Q: What is the target?

A: It is KdpE, an OmpR-family response regulator of the KDP operon, from Actinomycetes. The sequence may cover just one domain.

Q: Here is the target sequence: MGDLVIDLARKRVAREGTDVRLTPTEWAFLELLARNAGRLVTREQVLREVWGPGYEHESHYLRVYAAQLRRKLEADPARPRHLLTTSGLGYTLEP

And here is the starting design, an 80-residue minibinder: SNSLFPGDVPEEEYTDEELSRMYRFLLRNAKKDYRYFERQGDTEDARRQKRKIKFYRKRATKFYKKYLKRVRRRRRRRGQ

Predicted starting complex, target first:
Amino acid sequence: MGDLVIDLARKRVAREGTDVRLTPTEWAFLELLARNAGRLVTREQVLREVWGPGYEHESHYLRVYAAQLRRKLEADPARPRHLLTTSGLGYTLEP
Amino acid sequence: SNSLFPGDVPEEEYTDEELSRMYRFLLRNAKKDYRYFERQGDTEDARRQKRKIKFYRKRATKFYKKYLKRVRRRRRRRGQ
Repeated sequence: MGDLVIDLARKRVAREGTDVRLTPTEWAFLELLARNAGRLVTREQVLREVWGPGYEHESHYLRVYAAQLRRKLEADPARPRHLLTTSGLGYTLEP
Repeated sequence: SNSLFPGDVPEEEYTDEELSRMYRFLLRNAKKDYRYFERQGDTEDARRQKRKIKFYRKRATKFYKKYLKRVRRRRRRRGQ
């Protein structure tokens, strides 16, 4: 929250005051979590919303995108404070 | 660093067929992102996607060939 600012209207994110460049796919993933901040978003919901119908069972790919986002947004990607995984279930963005 | 770190896929956890499919999926998305940045005139981000495309294509091809080799070997052993 204090070190990460997400502006949904302008589709921008900043870490410690510096804009972070995201791809459209990375942004779509982050935006979905941010609109549901503090609540679990299931892997199936992420896949459906970001990649569309027919991808709901391809959860292995989310792991790669979560790692990419953490590298850009977390102070320590190995110990995330914002983009949290609930193993087997999904992701939560904590303010 | 490089946000396109090649170790993002834990390759030891997946079969050759699974890896081929994973890298093809990543390749497809990198191509979409590349086209987006090209249309926006964002040369820096377009170049980053081009590097991803090159890497993912190479890995997808590698694991597909390994998968085909394994399939062919299995067929010969079964006497077909």

Where does it sit?

A: On a largely helical surface. The binder's first helix runs from target H60 and Y61, past W51 and V64, to T23 and P24. Its N-terminal loop reaches target R63 and R71, and its second helix reaches Q68. All structures and binding outcomes here come from computation, not experiment.

Q: The start is our working design. In the model, does Y14P/K52R tighten or loosen the complex?

A: It tightens it, and this becomes the working design. In the second helix, R52 forms a salt bridge with target E26, which lysine only grazed, despite lying near target K72. Loop residue P14 still rests on target H60 but lacks tyrosine's hydrogen bond to R63. The pose shifts: binder D8 and E13 lose salt bridges to target R71 and R63, while binder F5 meets V64 and G7 bonds to P77's backbone. Neither edit can be credited alone.

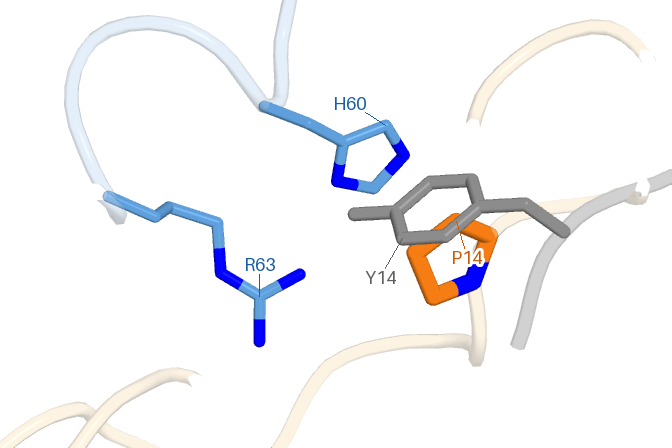
Y14P beside target H60 and R63, with the old side chain gray, the new one orange and target residues blue. Each close-up shows one of several predicted models, with close polar atoms joined by dashes; the text counts only contacts that most of the models share.

Q: After F25Q/D45N, is the binder predicted to attach better?

A: No, far less well, and it cannot be placed reliably. F25, in the first helix, lay against target W51, Y55 and Y61, while D45, in the second, paired with target R21. Losing the aromatic ring, the charge or both could be responsible.

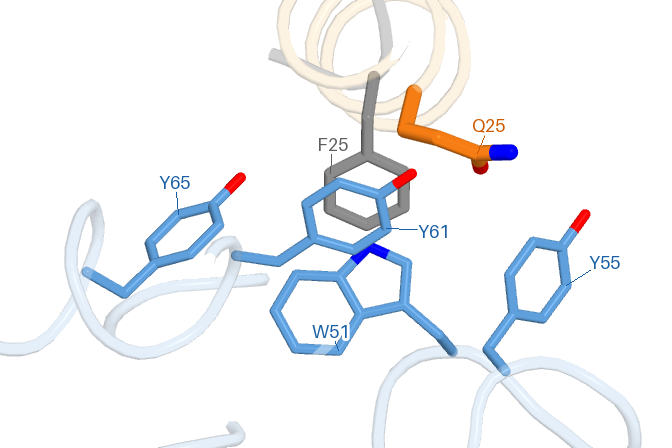
F25Q with target W51, Y55, Y61 and Y65.

Q: Describe the predicted binding consequence of F25Y/L26W.

A: Decline, and a steep one, with no dependable pose. Binder F25 sat among the target's aromatic rings, and L26 against target V64 and Y65. An added hydroxyl and a bulky indole may overcrowd this face of the first helix.

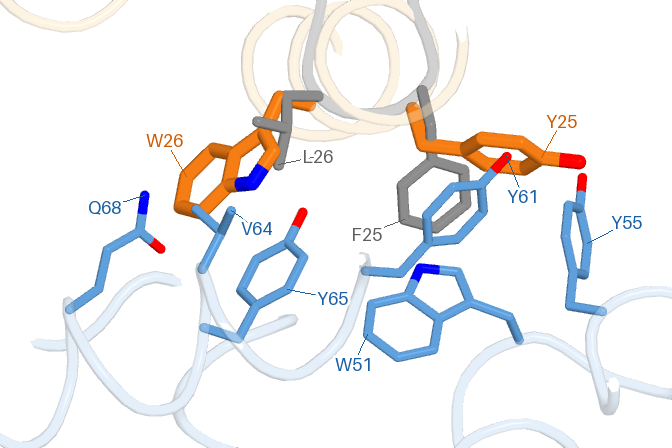
F25Y/L26W laid onto the earlier pose, with target W51, Y55, Y61, V64 and Y65.

Q: Is modelled binding impaired by E11L/F37Y?

A: Yes, severely, and the binder's placement becomes uncertain. Loop residue E11 only skimmed the target, near R43 and R63, while F37 in the first helix covered target T23 and P24. Removing an acid near arginines or adding a hydroxyl to that ring might hurt, but the contacts don't settle it.

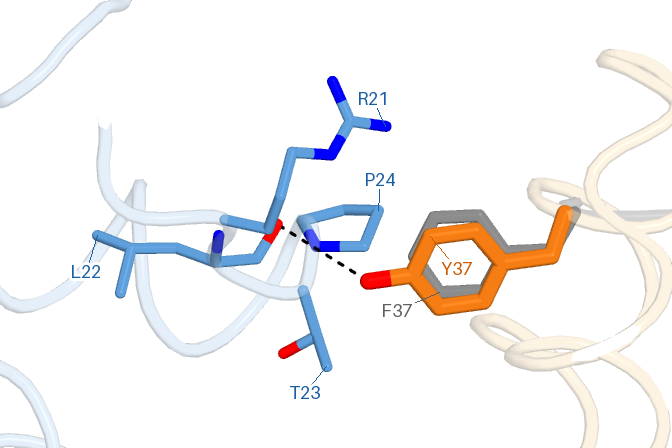
F37Y with target R21, L22, T23 and P24.

Q: Is D8Y/F37L expected to bind less or more avidly than the working design?

A: Much less avidly. Loop residue D8 formed a salt bridge with target R63, whereas tyrosine finds no lasting partner. L37 merely brushes target T23, giving up phenylalanine's packing there and on P24. Binder F5, G7 and V9 lose contacts too, so both ends of the interface seem to suffer.

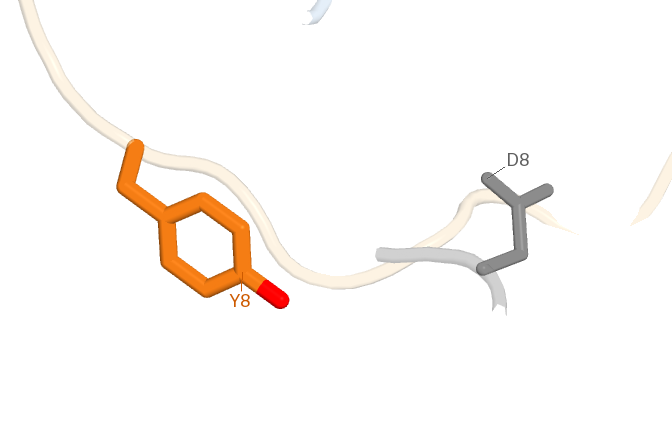
D8Y, with the old binder laid onto the new pose and no target residue near enough to draw.

Q: Does L26F cost us anything in predicted binding?

A: Yes, a great deal, and no credible pose remains. Leucine fitted against target V64 and Y65. Phenylalanine is also hydrophobic, so this lone edit points to size or shape as the problem, consistent with the earlier tryptophan design.

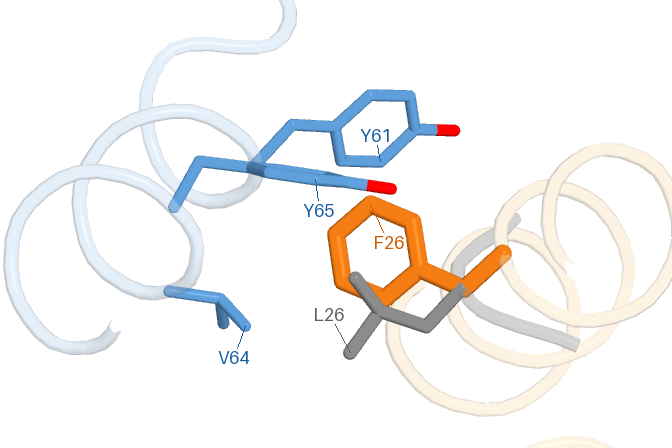
L26F with target Y61, V64 and Y65.

Q: Does G7D tighten or loosen the modelled complex?

A: It loosens it greatly. The backbone of G7 hydrogen-bonded to that of target P77. Aspartate lies against target S87 instead, the pose shifts, and binder F5 and D8 let go of V64 and R63. Glycine probably permits a loop shape that a side chain disrupts.

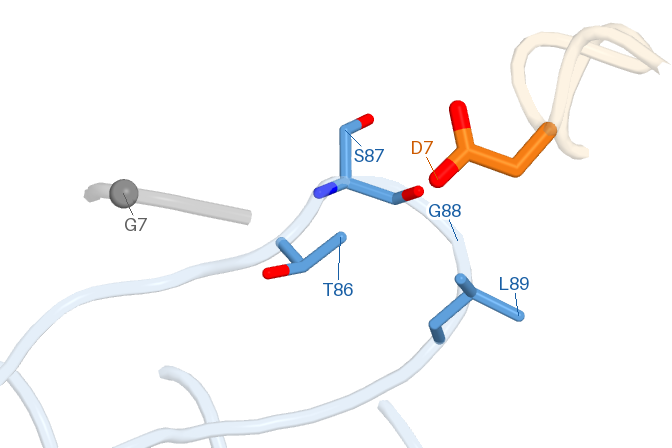
G7D, with the old binder laid onto the new pose, near target T86, S87, G88 and L89.

Q: With L26A, should we expect the binder to attach better?

A: Yes, it attaches better in the model, and L26A joins the working design. Alanine keeps target V64 but gives up Y65, which binder F25 now reaches. Binder R21 gains target Y61 and L4's backbone bonds to target R71, though D8 loses its packing against R63. A small side chain plausibly lets the helix settle, which also fits the results with larger ones.

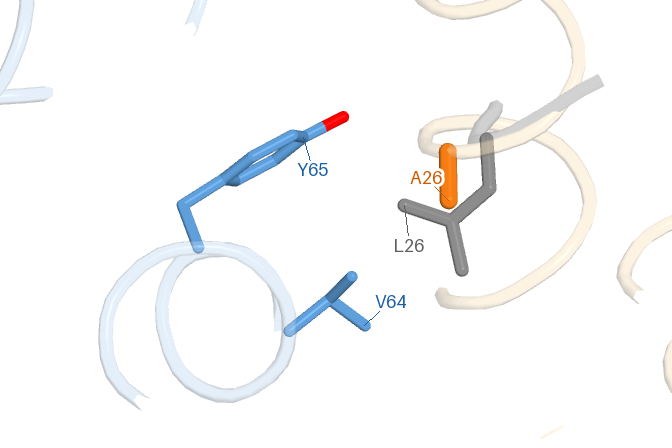
L26A with target V64 and Y65.

Q: Sum up the computed effect of F5W/R73N on binding.

A: A large decline. F5 lay on target R63 and V64, but tryptophan holds no stable contact, and neighbouring L4 and P6 lose their hold on target R71. Binder position 73, in the second helix, has no lasting contact either way, so suspicion falls on F5W, without proof.

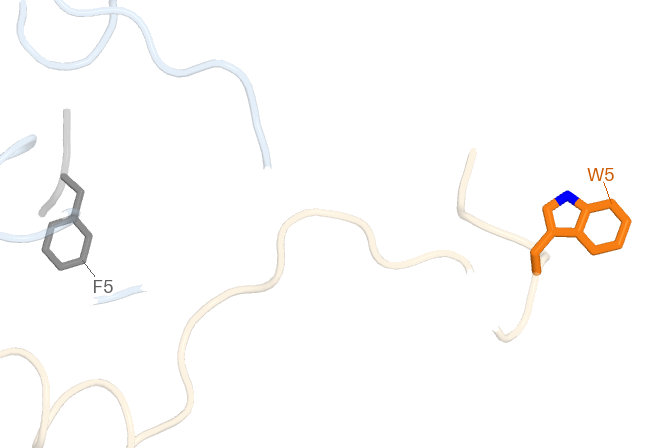
F5W, with the old binder laid onto the new pose and no target residue within drawing range.

Q: Does R21Y/A26L impair predicted binding?

A: Yes, badly. In the first helix, Y21 touches target E58 and Y61 but cannot replace arginine's salt bridge to E58. Restored L26 reclaims target Y65 while binder F25 loses it. That echoes the earlier preference for alanine, although the lost charge may matter too.

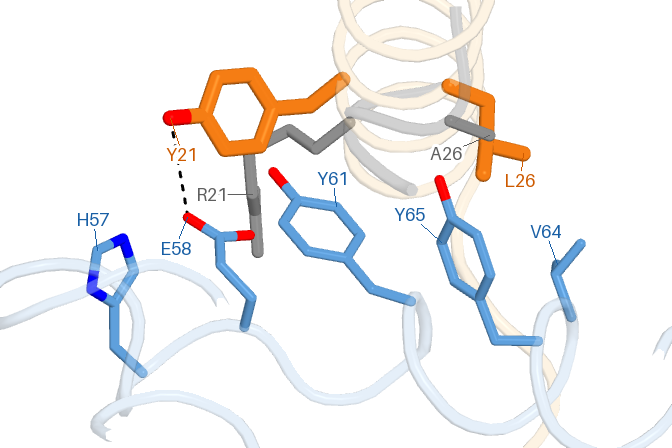
R21Y/A26L with target H57, E58, Y61, V64 and Y65.

Q: Does the model have G7D/R28K binding less or more avidly?

A: Far less avidly, with no trustworthy placement. G7's backbone bonded to target R70 and P77, and R28 in the first helix leaned on and hydrogen-bonded to target Y55. G7D was already harmful alone, so this says little about the shorter lysine.

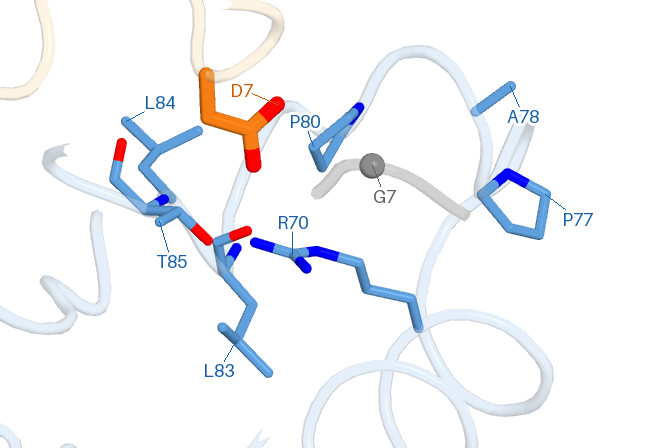
G7D laid onto the earlier pose, with target R70, P77, A78, P80 and T85.

Q: Is there a predicted binding cost to F5M/F37W?

A: Yes, a heavy one. Flexible methionine fails to hold phenylalanine's place on target R63 and V64. W37 spreads over target R21, L22 and T23 but leaves P24. The binder shifts and its L4 and P6 lose contacts, suggesting again that the loop depends on F5.

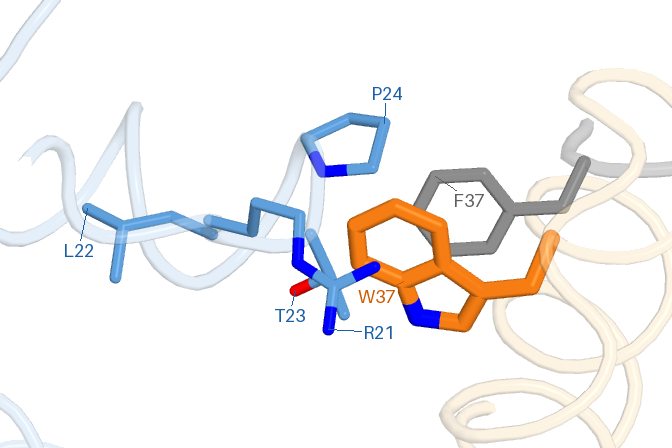
F37W with target R21, L22, T23 and P24.

Q: Does V9S/Q49E tighten or loosen the computed complex?

A: It tightens it, and both edits enter the working design. Loop residue V9 rested on target T85 and S87, whereas S9 makes a backbone hydrogen bond to S87, and binder D8 and P10 settle against target R63. In the second helix, E49 sits against target T23, which glutamine hardly reached. A small polar residue may help seat the loop, but the edits' contributions are not separated.

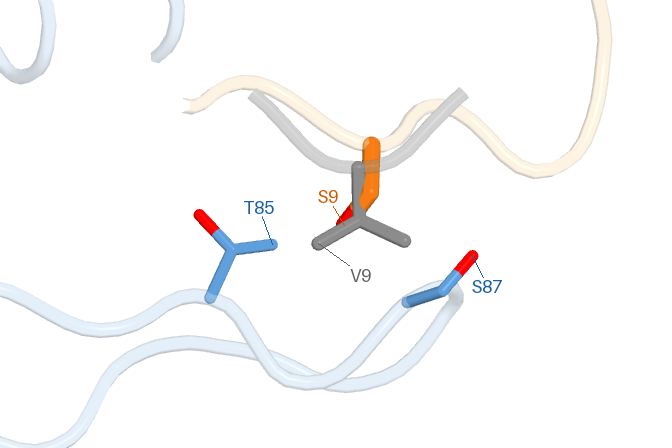
V9S with target T85 and S87.

Q: After P10D/Y56Q, does the modelled binder attach better?

A: No, about as before, so the working design stays. Loop position 10 swaps packing on target R63 for a backbone bond to S87. In the second helix, Q56 keeps tyrosine's hydrogen bond to target Q68 but loses V64. New salt bridges, from binder D8 to target R70 and binder E11 to target R43, may offset the losses.

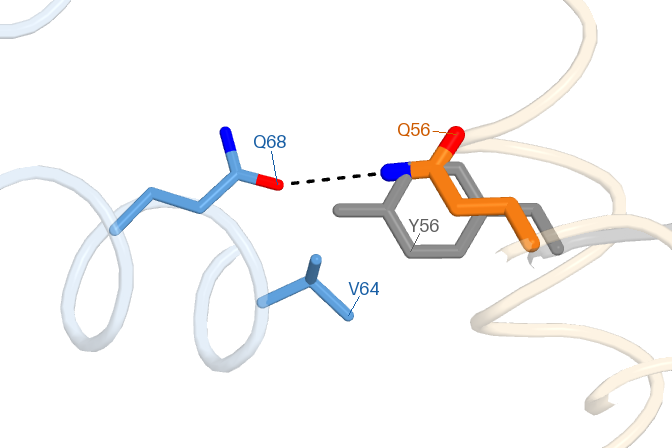
Y56Q with target V64 and Q68.

Q: Briefly, what is the binding prediction for S3K/P14F?

A: A sharp decline. S3's backbone bonded to target R71, which K3 only grazes, and binder L4 and S9 lose their backbone bonds too. F14 touches target R63 as well as H60, while binder P10 leaves R63. Lysine near an arginine, or the loss of proline's rigidity, could unsettle the loop despite new contacts elsewhere.

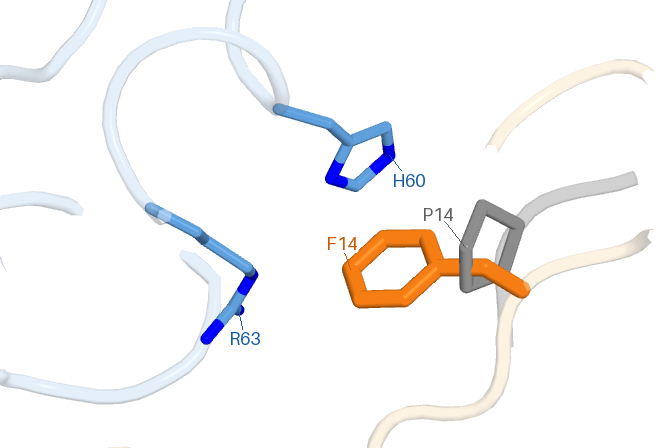
P14F with target H60 and R63.

Q: Is binding expected to be impaired by D8L/F37S?

A: Yes, greatly, and no convincing pose emerges. Leucine cannot reproduce D8's salt bridge to target R63, and serine offers little of the surface that F37 laid on target T23 and P24. Either loss might be enough.

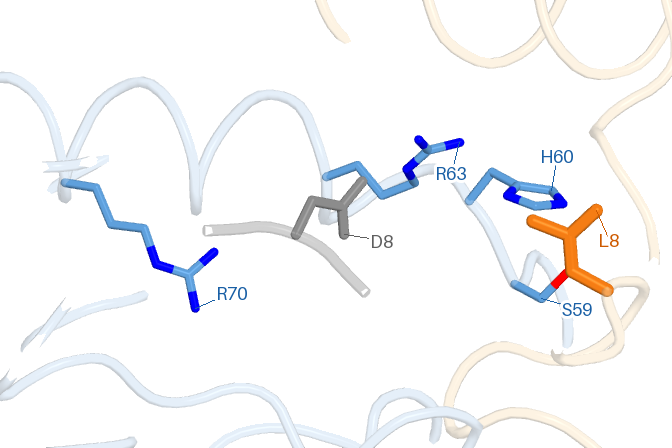
D8L laid onto the earlier pose, with target S59, H60, R63 and R70.

Q: Is P6T/N29R predicted to bind less or more avidly?

A: Much less avidly, with its position unresolved. Loop residue P6 nestled among target A67, R71 and P77. N29, in the first helix, hydrogen-bonded to target W51 and Y65. Arginine may be too long for that niche, and threonine may relax a useful bend in the loop.

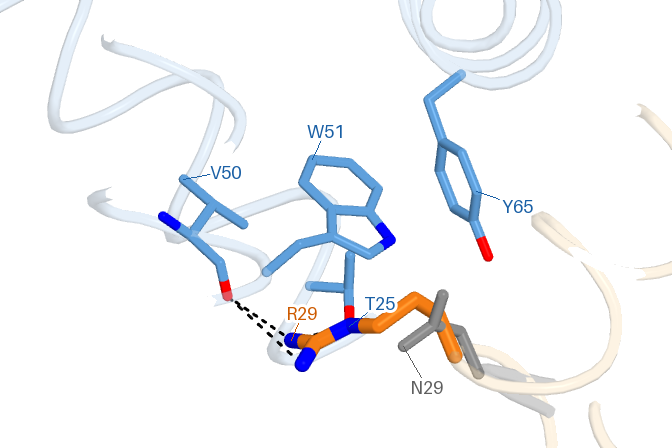
N29R with target T25, V50, W51 and Y65.

Q: Does P10M/F37W cost any binding in the model?

A: Yes, much is lost. M10 trades proline's contact with target R63 for a backbone bond to S87, and binder S3 and S9 lose their backbone bonds. W37 again gains target R21 and L22 but abandons P24. A similar trade at position 10 was tolerated with aspartate, which hints at tryptophan as the trouble, though it never appears alone.

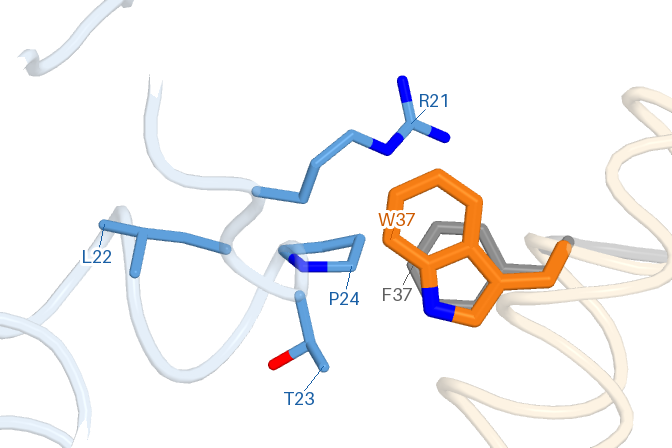
F37W beside target R21, L22, T23 and P24.

Q: Which design is best overall?

A: The one carrying V9S/Y14P/L26A/Q49E/K52R. It is predicted to bind far better than the start, with a confidently modelled interface.

Its sequence is: SNSLFPGDSPEEEPTDEELSRMYRFALRNAKKDYRYFERQGDTEDARREKRRIKFYRKRATKFYKKYLKRVRRRRRRRGQ

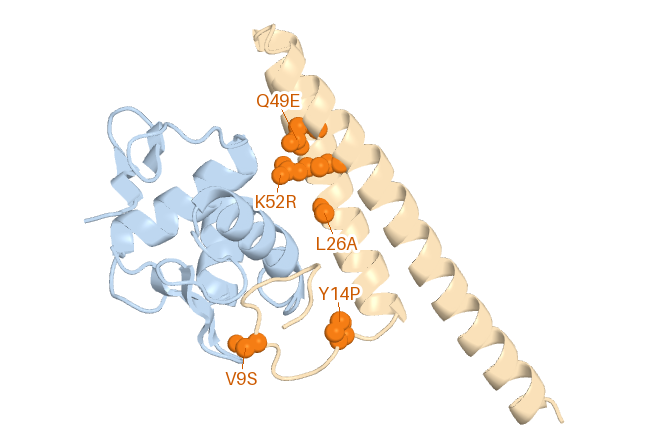
The whole final complex, with the target pale blue, the binder pale orange and side chains that differ from the start as orange spheres.

Q: What does this target want from a binder?

A: Along the binder's first helix, the predictions favor a close fit: small A26 against target V64, aromatic F25 among the target's rings, and F37 over target T23 and P24. Polar groups surround these, with binder N29 bonding to target W51 and Y65, D33 to target T23 and T25, and R21 pairing with target E58. In the second helix, the favored design sets R52 against target E26 and E49 against target T23, though each arrived with another edit.

In the binder's loop, they favor F5 and P6 for packing, glycine at 7 for backbone bonding, and an acid at 8 facing target R63, with S9 and P14 alongside. Positions 10 and 56 seem more forgiving.

The clearest things to avoid are bulk at 26 and aspartate at 7, each shown by a single edit. Every design replacing F5, D8, F25 or F37 is also predicted to bind far worse, even with similar side chains, although that evidence comes entirely from paired edits.